A minibinder against the flagellar protein FliJ

The target is FliJ from Alphaproteobacteria: MAEQRKSLYERLVLKEKIAVLKRAKAMTVLEEELVRTQNLCRQLTEIADSGAVLPGLTTPLALRSANHYGMQVHEQLTTASNRTDFLEDELAERQRLLAEAMNRHRKISEKQAEQAKQQRQEKADKALEAIPAKRSV

The starting binder has 77 residues: SDEADDLAPDGGLDISSDEAFDMFMALLDRLEGTPEQPAIIRYASRGIDVIENPDLSEDEISERMGRIARKAIRKLA

Predicted starting complex, target first:
Amino acid sequence: MAEQRKSLYERLVLKEKIAVLKRAKAMTVLEEELVRTQNLCRQLTEIADSGAVLPGLTTPLALRSANHYGMQVHEQLTTASNRTDFLEDELAERQRLLAEAMNRHRKISEKQAEQAKQQRQEKADKALEAIPAKRSV
Amino acid sequence: SDEADDLAPDGGLDISSDEAFDMFMALLDRLEGTPEQPAIIRYASRGIDVIENPDLSEDEISERMGRIARKAIRKLA
Repeated sequence: MAEQRKSLYERLVLKEKIAVLKRAKAMTVLEEELVRTQNLCRQLTEIADSGAVLPGLTTPLALRSANHYGMQVHEQLTTASNRTDFLEDELAERQRLLAEAMNRHRKISEKQAEQAKQQRQEKADKALEAIPAKRSV
Repeated sequence: SDEADDLAPDGGLDISSDEAFDMFMALLDRLEGTPEQPAIIRYASRGIDVIENPDLSEDEISERMGRIARKAIRKLA
């Protein structure tokens, strides 16, 4: 019974370690997408700030093409900016979930260590009781 | 045999797999809010698919967890 309960705690600790890594992986996936999206926002902002019309382009067709391009850039920037806000919120949630998993692992590991200490003490006490007493009453 | 056969481990951390993982988690906690936290997790997470293999025993999973943790810790050093 004690041997099986020790094995059960070892299995539970292992499962919680796997949960920590899985939550960490999920957080990293979101972080990578956030960095890519932030870089896109930076690039689109630079394009928008550089202006829509080149010097010397004064034809009506050239102005329409530049205006359409500028509208496309601003639409993409808005979409990427909204995506950034969403990812920041999701990443904060994943950080919280990771912290919860690490805390659960710590608590279970503390219980396992306390149980192992008690079992070692019980084994020592039982071994001493197995030694025949020299004095009988 | 030669070193190519053995791929001998560095004279790295002489600690148990459980101790290595505890150090890794302590590092995760210390690095919260820094760019180093995602970096160390990225190295650790490369091994997660391997440990989800249903054919692995619990001992094999635990040993791989320790190797993942040691590799991640060394990457920061």

The site lies on two helical stretches of the target, roughly R11 to E31 and Q95 to Q112. Nonpolar side chains such as V20, L21 and M102 sit among charged ones such as K17, K25 and E31. The binder faces them with its second, third and fourth helices and a loop. All structures and binding changes described here are computed, and none has been confirmed by measurement. Each design is compared with the parent sequence, the best one so far.

The first design is L28→F/R42→L/D49→M. In the parent sequence, L28 of helix 2 rests against the target's M102. On helix 3, R42 touches T28 and forms salt bridges with E31 and E32 of the target, while D49 pairs with K25. These swaps on the target: probable severe impairment. No reliable bound arrangement emerges. Removing charged partners may be costly, but the swaps cannot be judged separately.

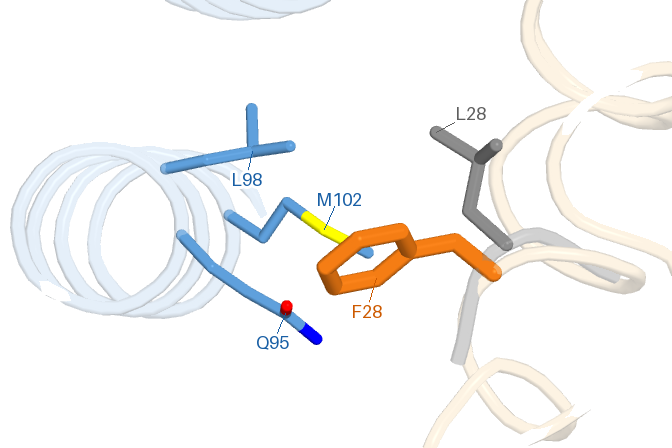
L28→F near target Q95, L98 and M102, with the old side chain gray, the new one orange and target residues blue. The close-ups each come from a single predicted structure, whose polar contacts are dashed; the text follows the consensus of the predictions, so the two can differ.

In F21→Y/S62→H, the binder changes a helix 2 ring lying against target K17, V20 and L21, and a helix 4 serine that grazes L14. The predicted consequence is weakened binding. Y21 hydrogen-bonds to the K17 backbone and reaches H105 but leaves V20, while H62 makes only glancing contact. A hydroxyl may be poorly suited to this largely nonpolar patch.

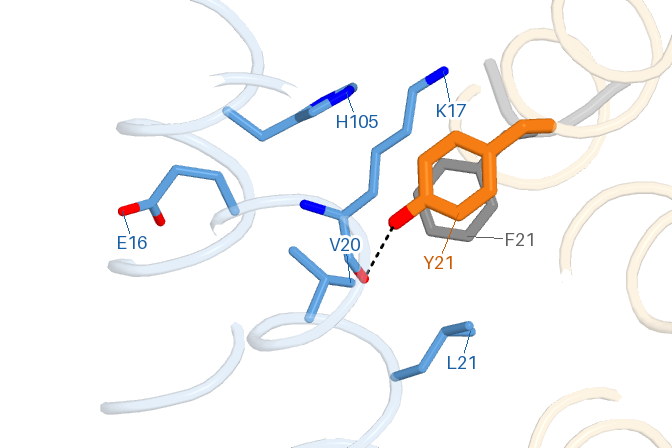
F21→Y among target K17, V20, L21 and H105.

A44→L enlarges a helix 3 residue that just brushes the target's L21. Following this swap, the binder is expected to bind more weakly. Its placement becomes uncertain, perhaps because leucine lacks room in the present arrangement.

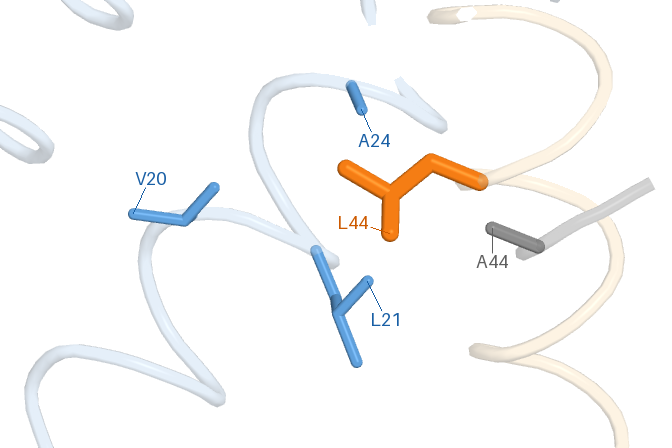
A44→L beside target V20, L21 and A24.

L28→M/A44→L combines that swap with a flexible side chain in place of the leucine touching target M102. The pair on the target: probable impairment. Again the model finds no dependable fit, so methionine does not appear to make up for the larger residue at 44.

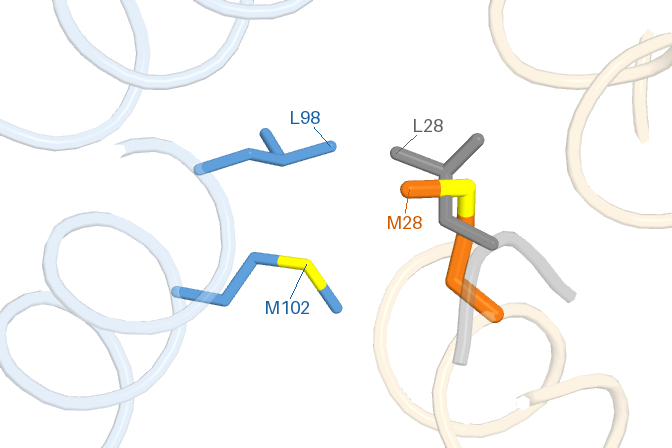
L28→M near target L98 and M102.

E32→R/Q37→Y alters a loop residue lying against target Q95 and a helix 3 residue that skims M27 and Q95. The computed consequence is preserved binding. R32 stays against Q95, Y37 touches and hydrogen-bonds to it, and the binder's S45 gains a hydrogen bond to T28. These added contacts bring no evident advantage, and the parent sequence stays.

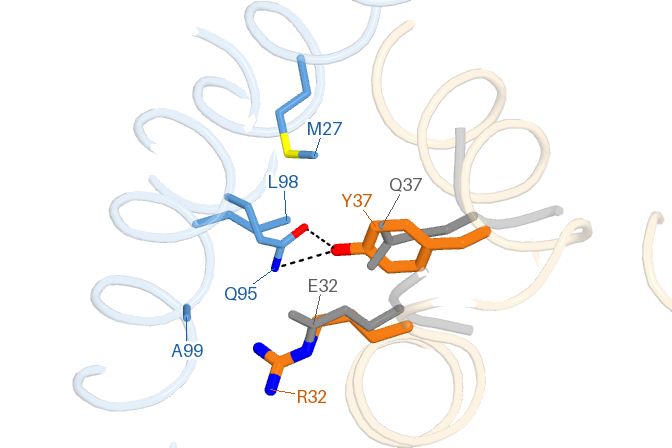
E32→R and Q37→Y near target M27, Q95 and L98.

Next comes E32→D/R42→K/I61→R. The binder's E32 touches Q95, R42 pairs with the target's E31 and E32, and I61 of helix 4 leans on L14. Following these swaps, the binder is predicted to bind much more weakly. The complex is too uncertain to assign contacts. Two swaps conserve charge but shorten reach, and the third puts a charge beside a leucine; any of them could contribute.

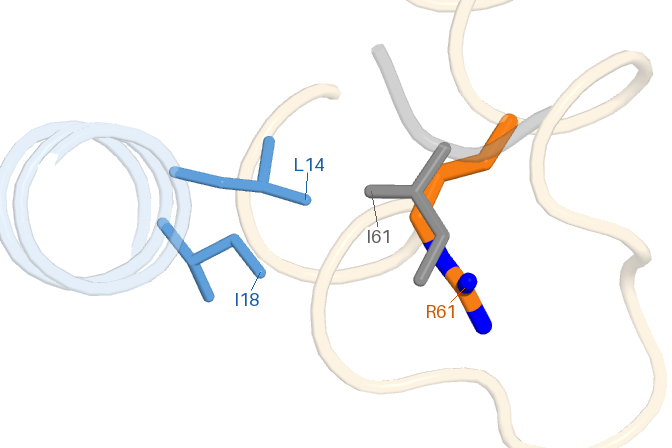
I61→R near target L14 and I18, laid onto the parent's pose.

Q37→A/E58→Y trims the glutamine that skims target M27 and Q95, and replaces a helix 4 glutamate that touches L14 and pairs with R11. This design on the target: probable large impairment. No trustworthy complex forms in the model. Tyrosine cannot make the salt bridge to R11, though the alanine may also matter.

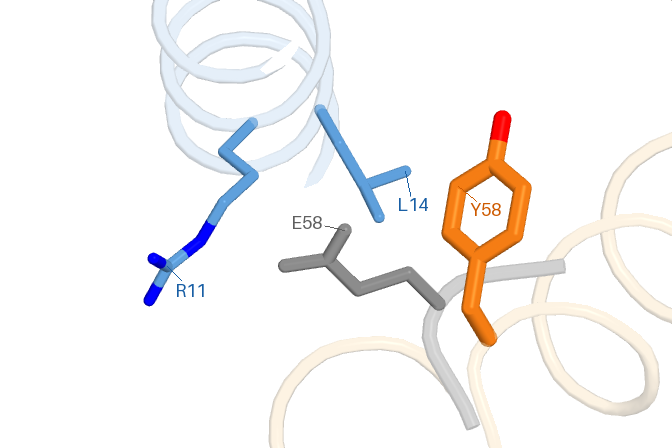
E58→Y near target R11 and L14, laid onto the parent's pose.

S45→N changes a small helix 3 residue that lies against the target's K25. The predicted consequence is greatly weakened binding. The binder has no well-defined position, so contacts offer no explanation. The larger amide may crowd the target as the helices are presently set.

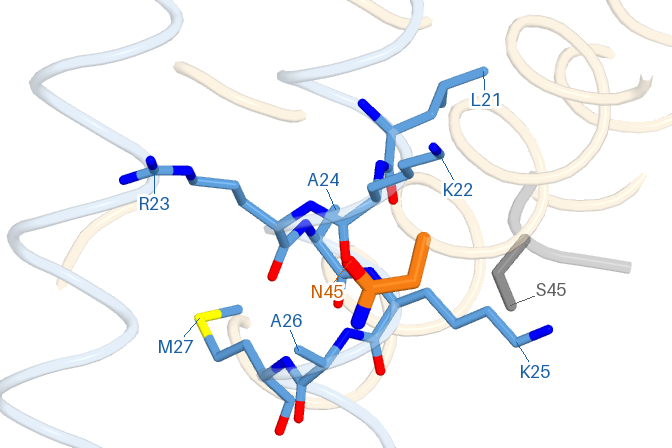
S45→N beside target A24 and K25, laid onto the parent's pose.

L28→F/E32→R/A44→L brings together three swaps already seen, at residues that touch target M102, touch Q95 and brush L21, respectively. Following these swaps, the binder is predicted to bind more strongly, and this becomes the parent sequence. The binder shifts on the target. F28 now lies against A24, M27 and T28, R32 touches M27 and forms a salt bridge with E31, and L44 fits against L21, A24 and K25. The binder's I41 moves from A24 to T28 and I51 reaches I18, while M25 leaves H105 and P38 leaves E31. None of these swaps appeared in an improved design before, which suggests that they suit the new arrangement as a group.

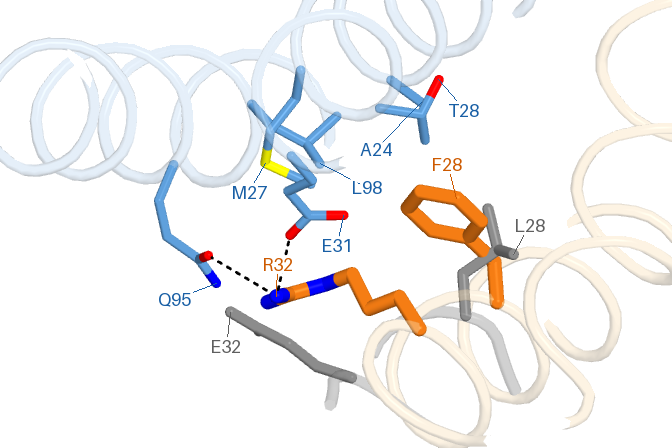
L28→F and E32→R near target A24, M27, T28 and E31, with the old binder laid onto the new pose.

F28→Y/R32→Q revisits the ring against target A24, M27 and T28 and the arginine paired with E31. The two swaps on the target: probable severe impairment. Y28 lies against M102 instead, and Q32 holds no lasting contact. The ring's seat and the salt bridge both disappear, and they may have been jointly holding this end of the binder.

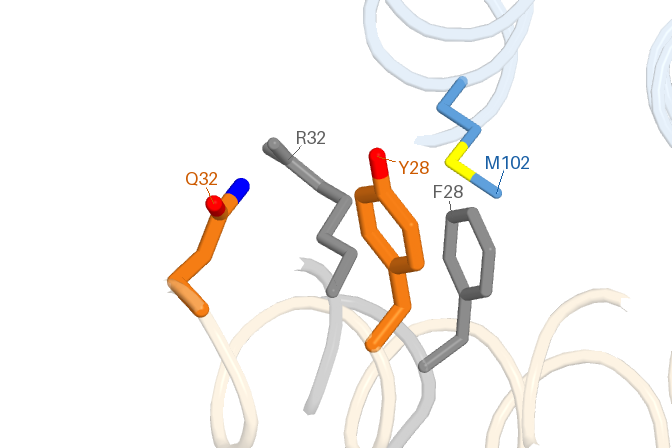
F28→Y and R32→Q with target M102, the old binder laid onto the new pose.

In D22→E/M65→R, the old helix 2 aspartate only grazes target H105, while the helix 4 methionine lies against K17 and L21. The expected consequence is much weaker binding. No credible placement is found. Arginine would bring a positive charge close to K17 and L21, a plausible but unisolated cause.

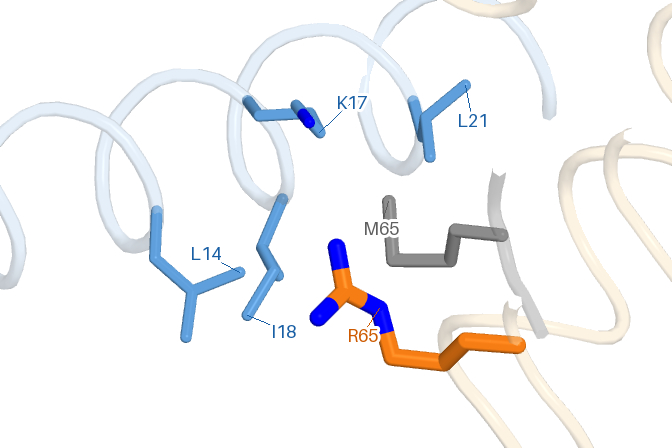
M65→R among target L14, K17, I18 and L21.

D22→Q/M25→R changes the same aspartate and a helix 2 methionine touching target V20 and M102. Following these swaps, the binder is predicted to bind far more weakly. Q22 skims H105 and S109, while R25 meets M102 and R106 and hydrogen-bonds to H105. The binder shifts: F28 trades A24 and M27 for L98 and M102, and F21 loses L21. A charge at 25 may pull the binder away from its nonpolar contacts.

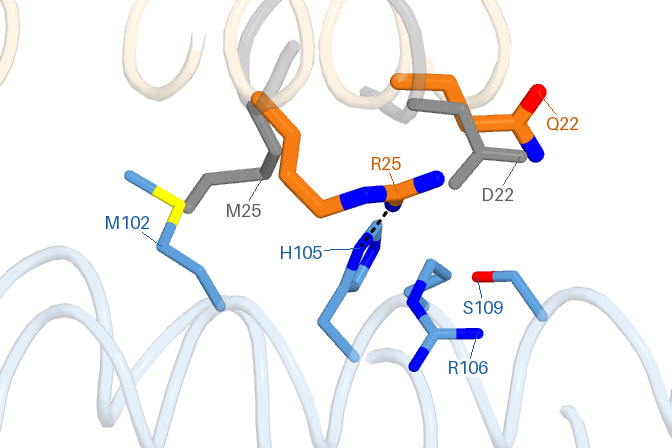
D22→Q and M25→R near target M102, H105, R106 and S109, with the old binder laid onto the new pose.

D18→N neutralizes a helix 2 residue that forms a salt bridge with target K17. This swap on the target: probable improvement, and it is carried forward. N18 hydrogen-bonds to K17 and Q112 and touches S109, while the binder's I51 gains contact with K22. An amide can both donate and accept hydrogen bonds, and linking the two target stretches may be worth more than an exposed salt bridge.

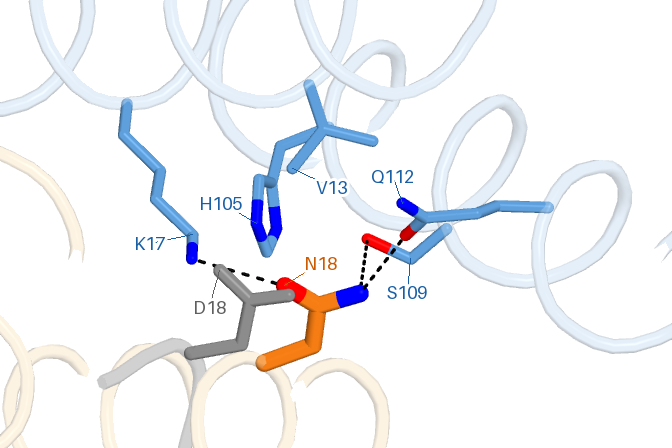
D18→N among target K17, S109 and Q112.

D22→E/S45→N alters residues that now hydrogen-bond to target H105 and K25, respectively. The predicted consequence is strengthened binding, and both swaps join the parent sequence. The longer E22 keeps its bond to H105 and lies along M102, H105 and R106. N45 keeps the bond to K25, and the binder's Q37 gains one to E31. Neither swap can take sole credit. Asparagine at 45 fared badly in the starting design, so the intervening shift may have made room for it.

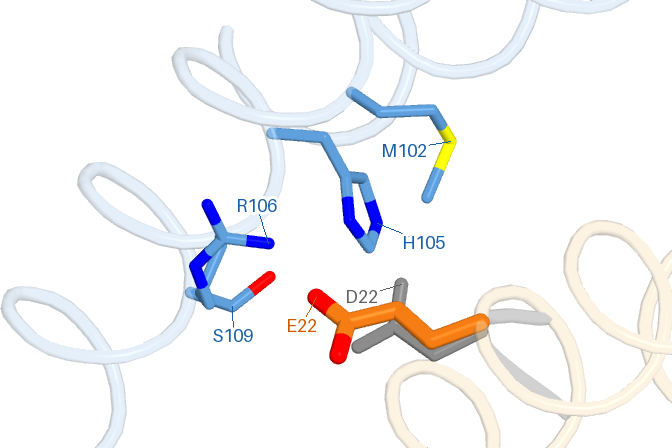
D22→E beside target M102, H105 and R106.

F21→Y/E22→Q changes the ring against target K17, V20, L21 and H105, and the glutamate along M102, H105 and R106. Following these swaps, the binder is expected to bind more weakly. Y21 keeps its neighbours and adds hydrogen bonds to the backbone of K17 and L21. Q22 retains only H105, and the binder's M65 loses L21. Both designs with Y21 fall behind, though each carries another swap; here the lost charge near R106 may also count.

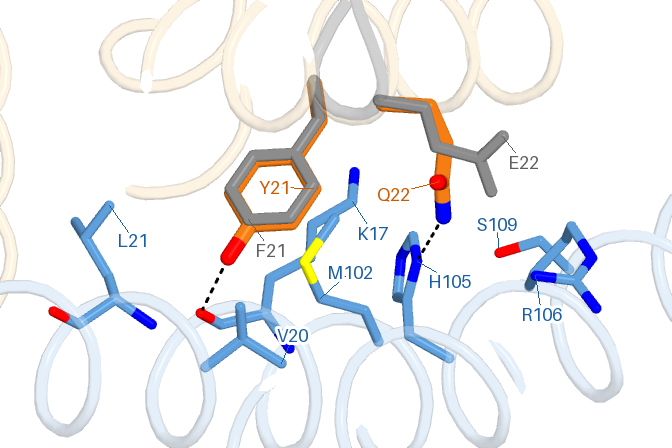
F21→Y and E22→Q near target K17, V20, L21, H105 and R106.

R32→Y/Q37→H replaces both of the binder's partners for target E31: an arginine that pairs with it and touches M27, and a glutamine that hydrogen-bonds to it. This pair on the target: probable large impairment. Y32 touches M27, T28 and E31 and hydrogen-bonds to E31 and the M27 backbone, while H37 hardly reaches E31. As with Q32, the neutral replacement suggests that positive charge matters here.

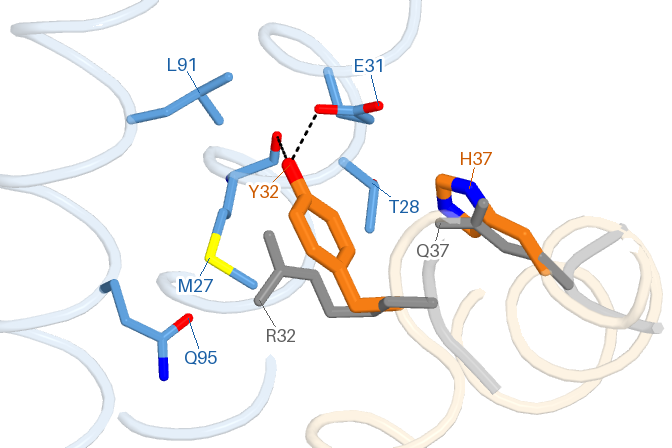
R32→Y and Q37→H near target M27, T28 and E31.

F21→Q/I61→Y removes the ring from among target K17, V20, L21 and H105, and enlarges an isoleucine that now only brushes L14. The computed consequence is greatly weakened binding. The model cannot settle on a complex. Glutamine would cover the nonpolar patch poorly, although the bulk of Y61 may share the blame.

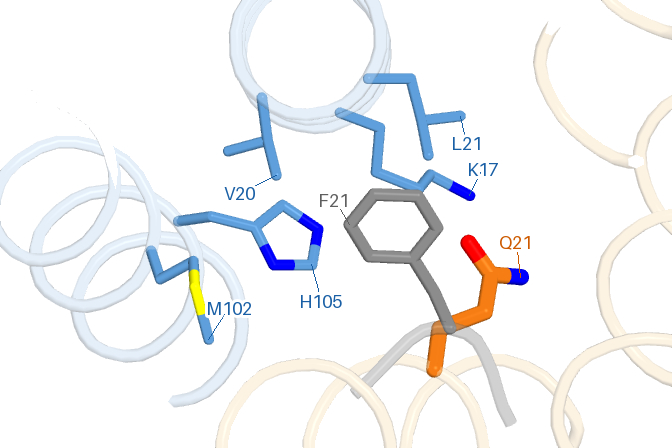
F21→Q among target K17, V20, L21 and H105.

I48→L/E58→D makes conservative changes to a helix 3 residue against target L21, K22 and K25, and to the glutamate that pairs with R11 and touches L14. Following these swaps, the binder is predicted to bind about as strongly as before, and the parent sequence is kept. L48 retains the same neighbours, while D58 keeps L14 but loses R11. Elsewhere N18 and I61 gain contacts, I51 loses K22, and the binder's D59 nears the like-charged target E10. Gains and losses may cancel.

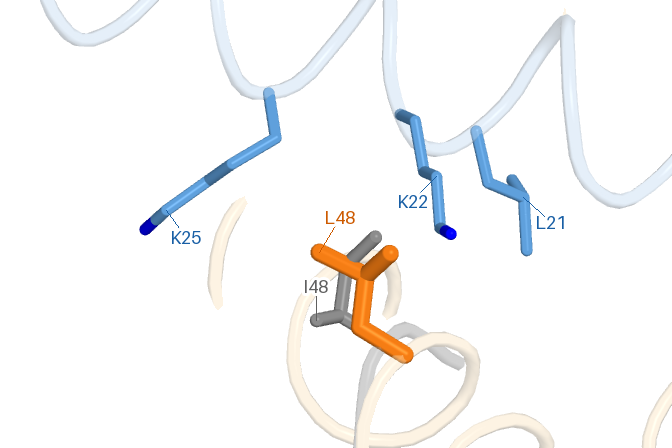
I48→L against target L21, K22 and K25.

E22→R/F28→M reverses the charge alongside target M102, H105 and R106, and replaces the ring on A24 and T28. These swaps on the target: probable impairment. R22 touches only H105, and M28 scarcely meets A24 and T28. The binder's E58 loses its salt bridge to R11, while D59 gains one to K6. Repulsion from R106 and thinner packing at 28 are both plausible causes.

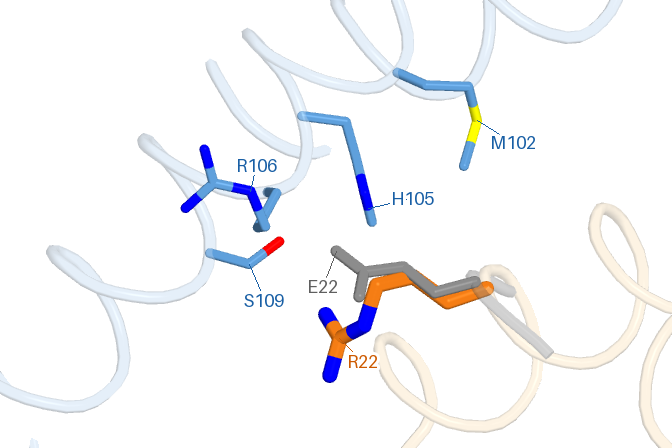
E22→R near target M102, H105 and R106.

The best design overall carries D18→N/D22→E/L28→F/E32→R/A44→L/S45→N. It has a confidently modelled interface and is predicted to bind much more strongly than the starting binder.

Its sequence is: SDEADDLAPDGGLDISSNEAFEMFMALFDRLRGTPEQPAIIRYLNRGIDVIENPDLSEDEISERMGRIARKAIRKLA

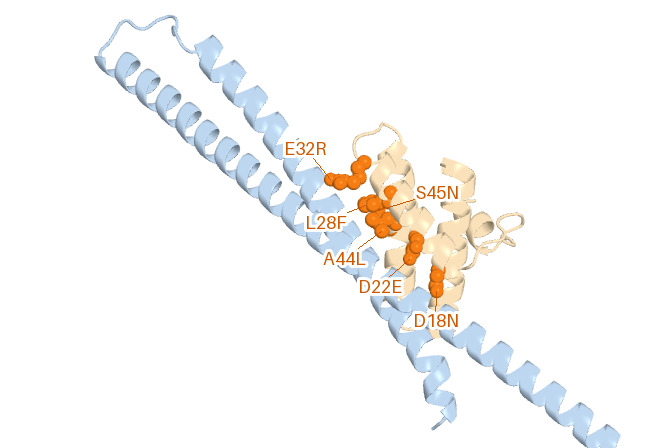
The whole final complex, with the target pale blue, the binder pale orange and side chains that differ from the start as orange spheres.

For this target, the predictions favor a nonpolar centre with well-matched polar edges. Binder residues F21, M25, L44, I48 and M65 cover the surface around the target's V20, L21 and M102, and F28 sits on A24 and T28. Around them, the preferred side chains are an amide at 18 for K17, S109 and Q112, a glutamate at 22 beside H105 and R106, and an arginine at 32 for E31, supported by Q37. N45 meets K25. E58 pairs with R11, though that salt bridge appears dispensable, and position 48 seems to accept leucine as well as isoleucine.

The predictions disfavor designs with tyrosine or glutamine at 21, tyrosine or methionine at 28, a neutral residue in place of R32, or arginine at 22, 25, 61 or 65, although all of these were tried alongside other swaps. Extra hydrogen bonds do not by themselves signal a better design. The larger residues at 44 and 45 are favored only with the shifted arrangement that accompanies F28 and R32, so they are best treated as part of that set.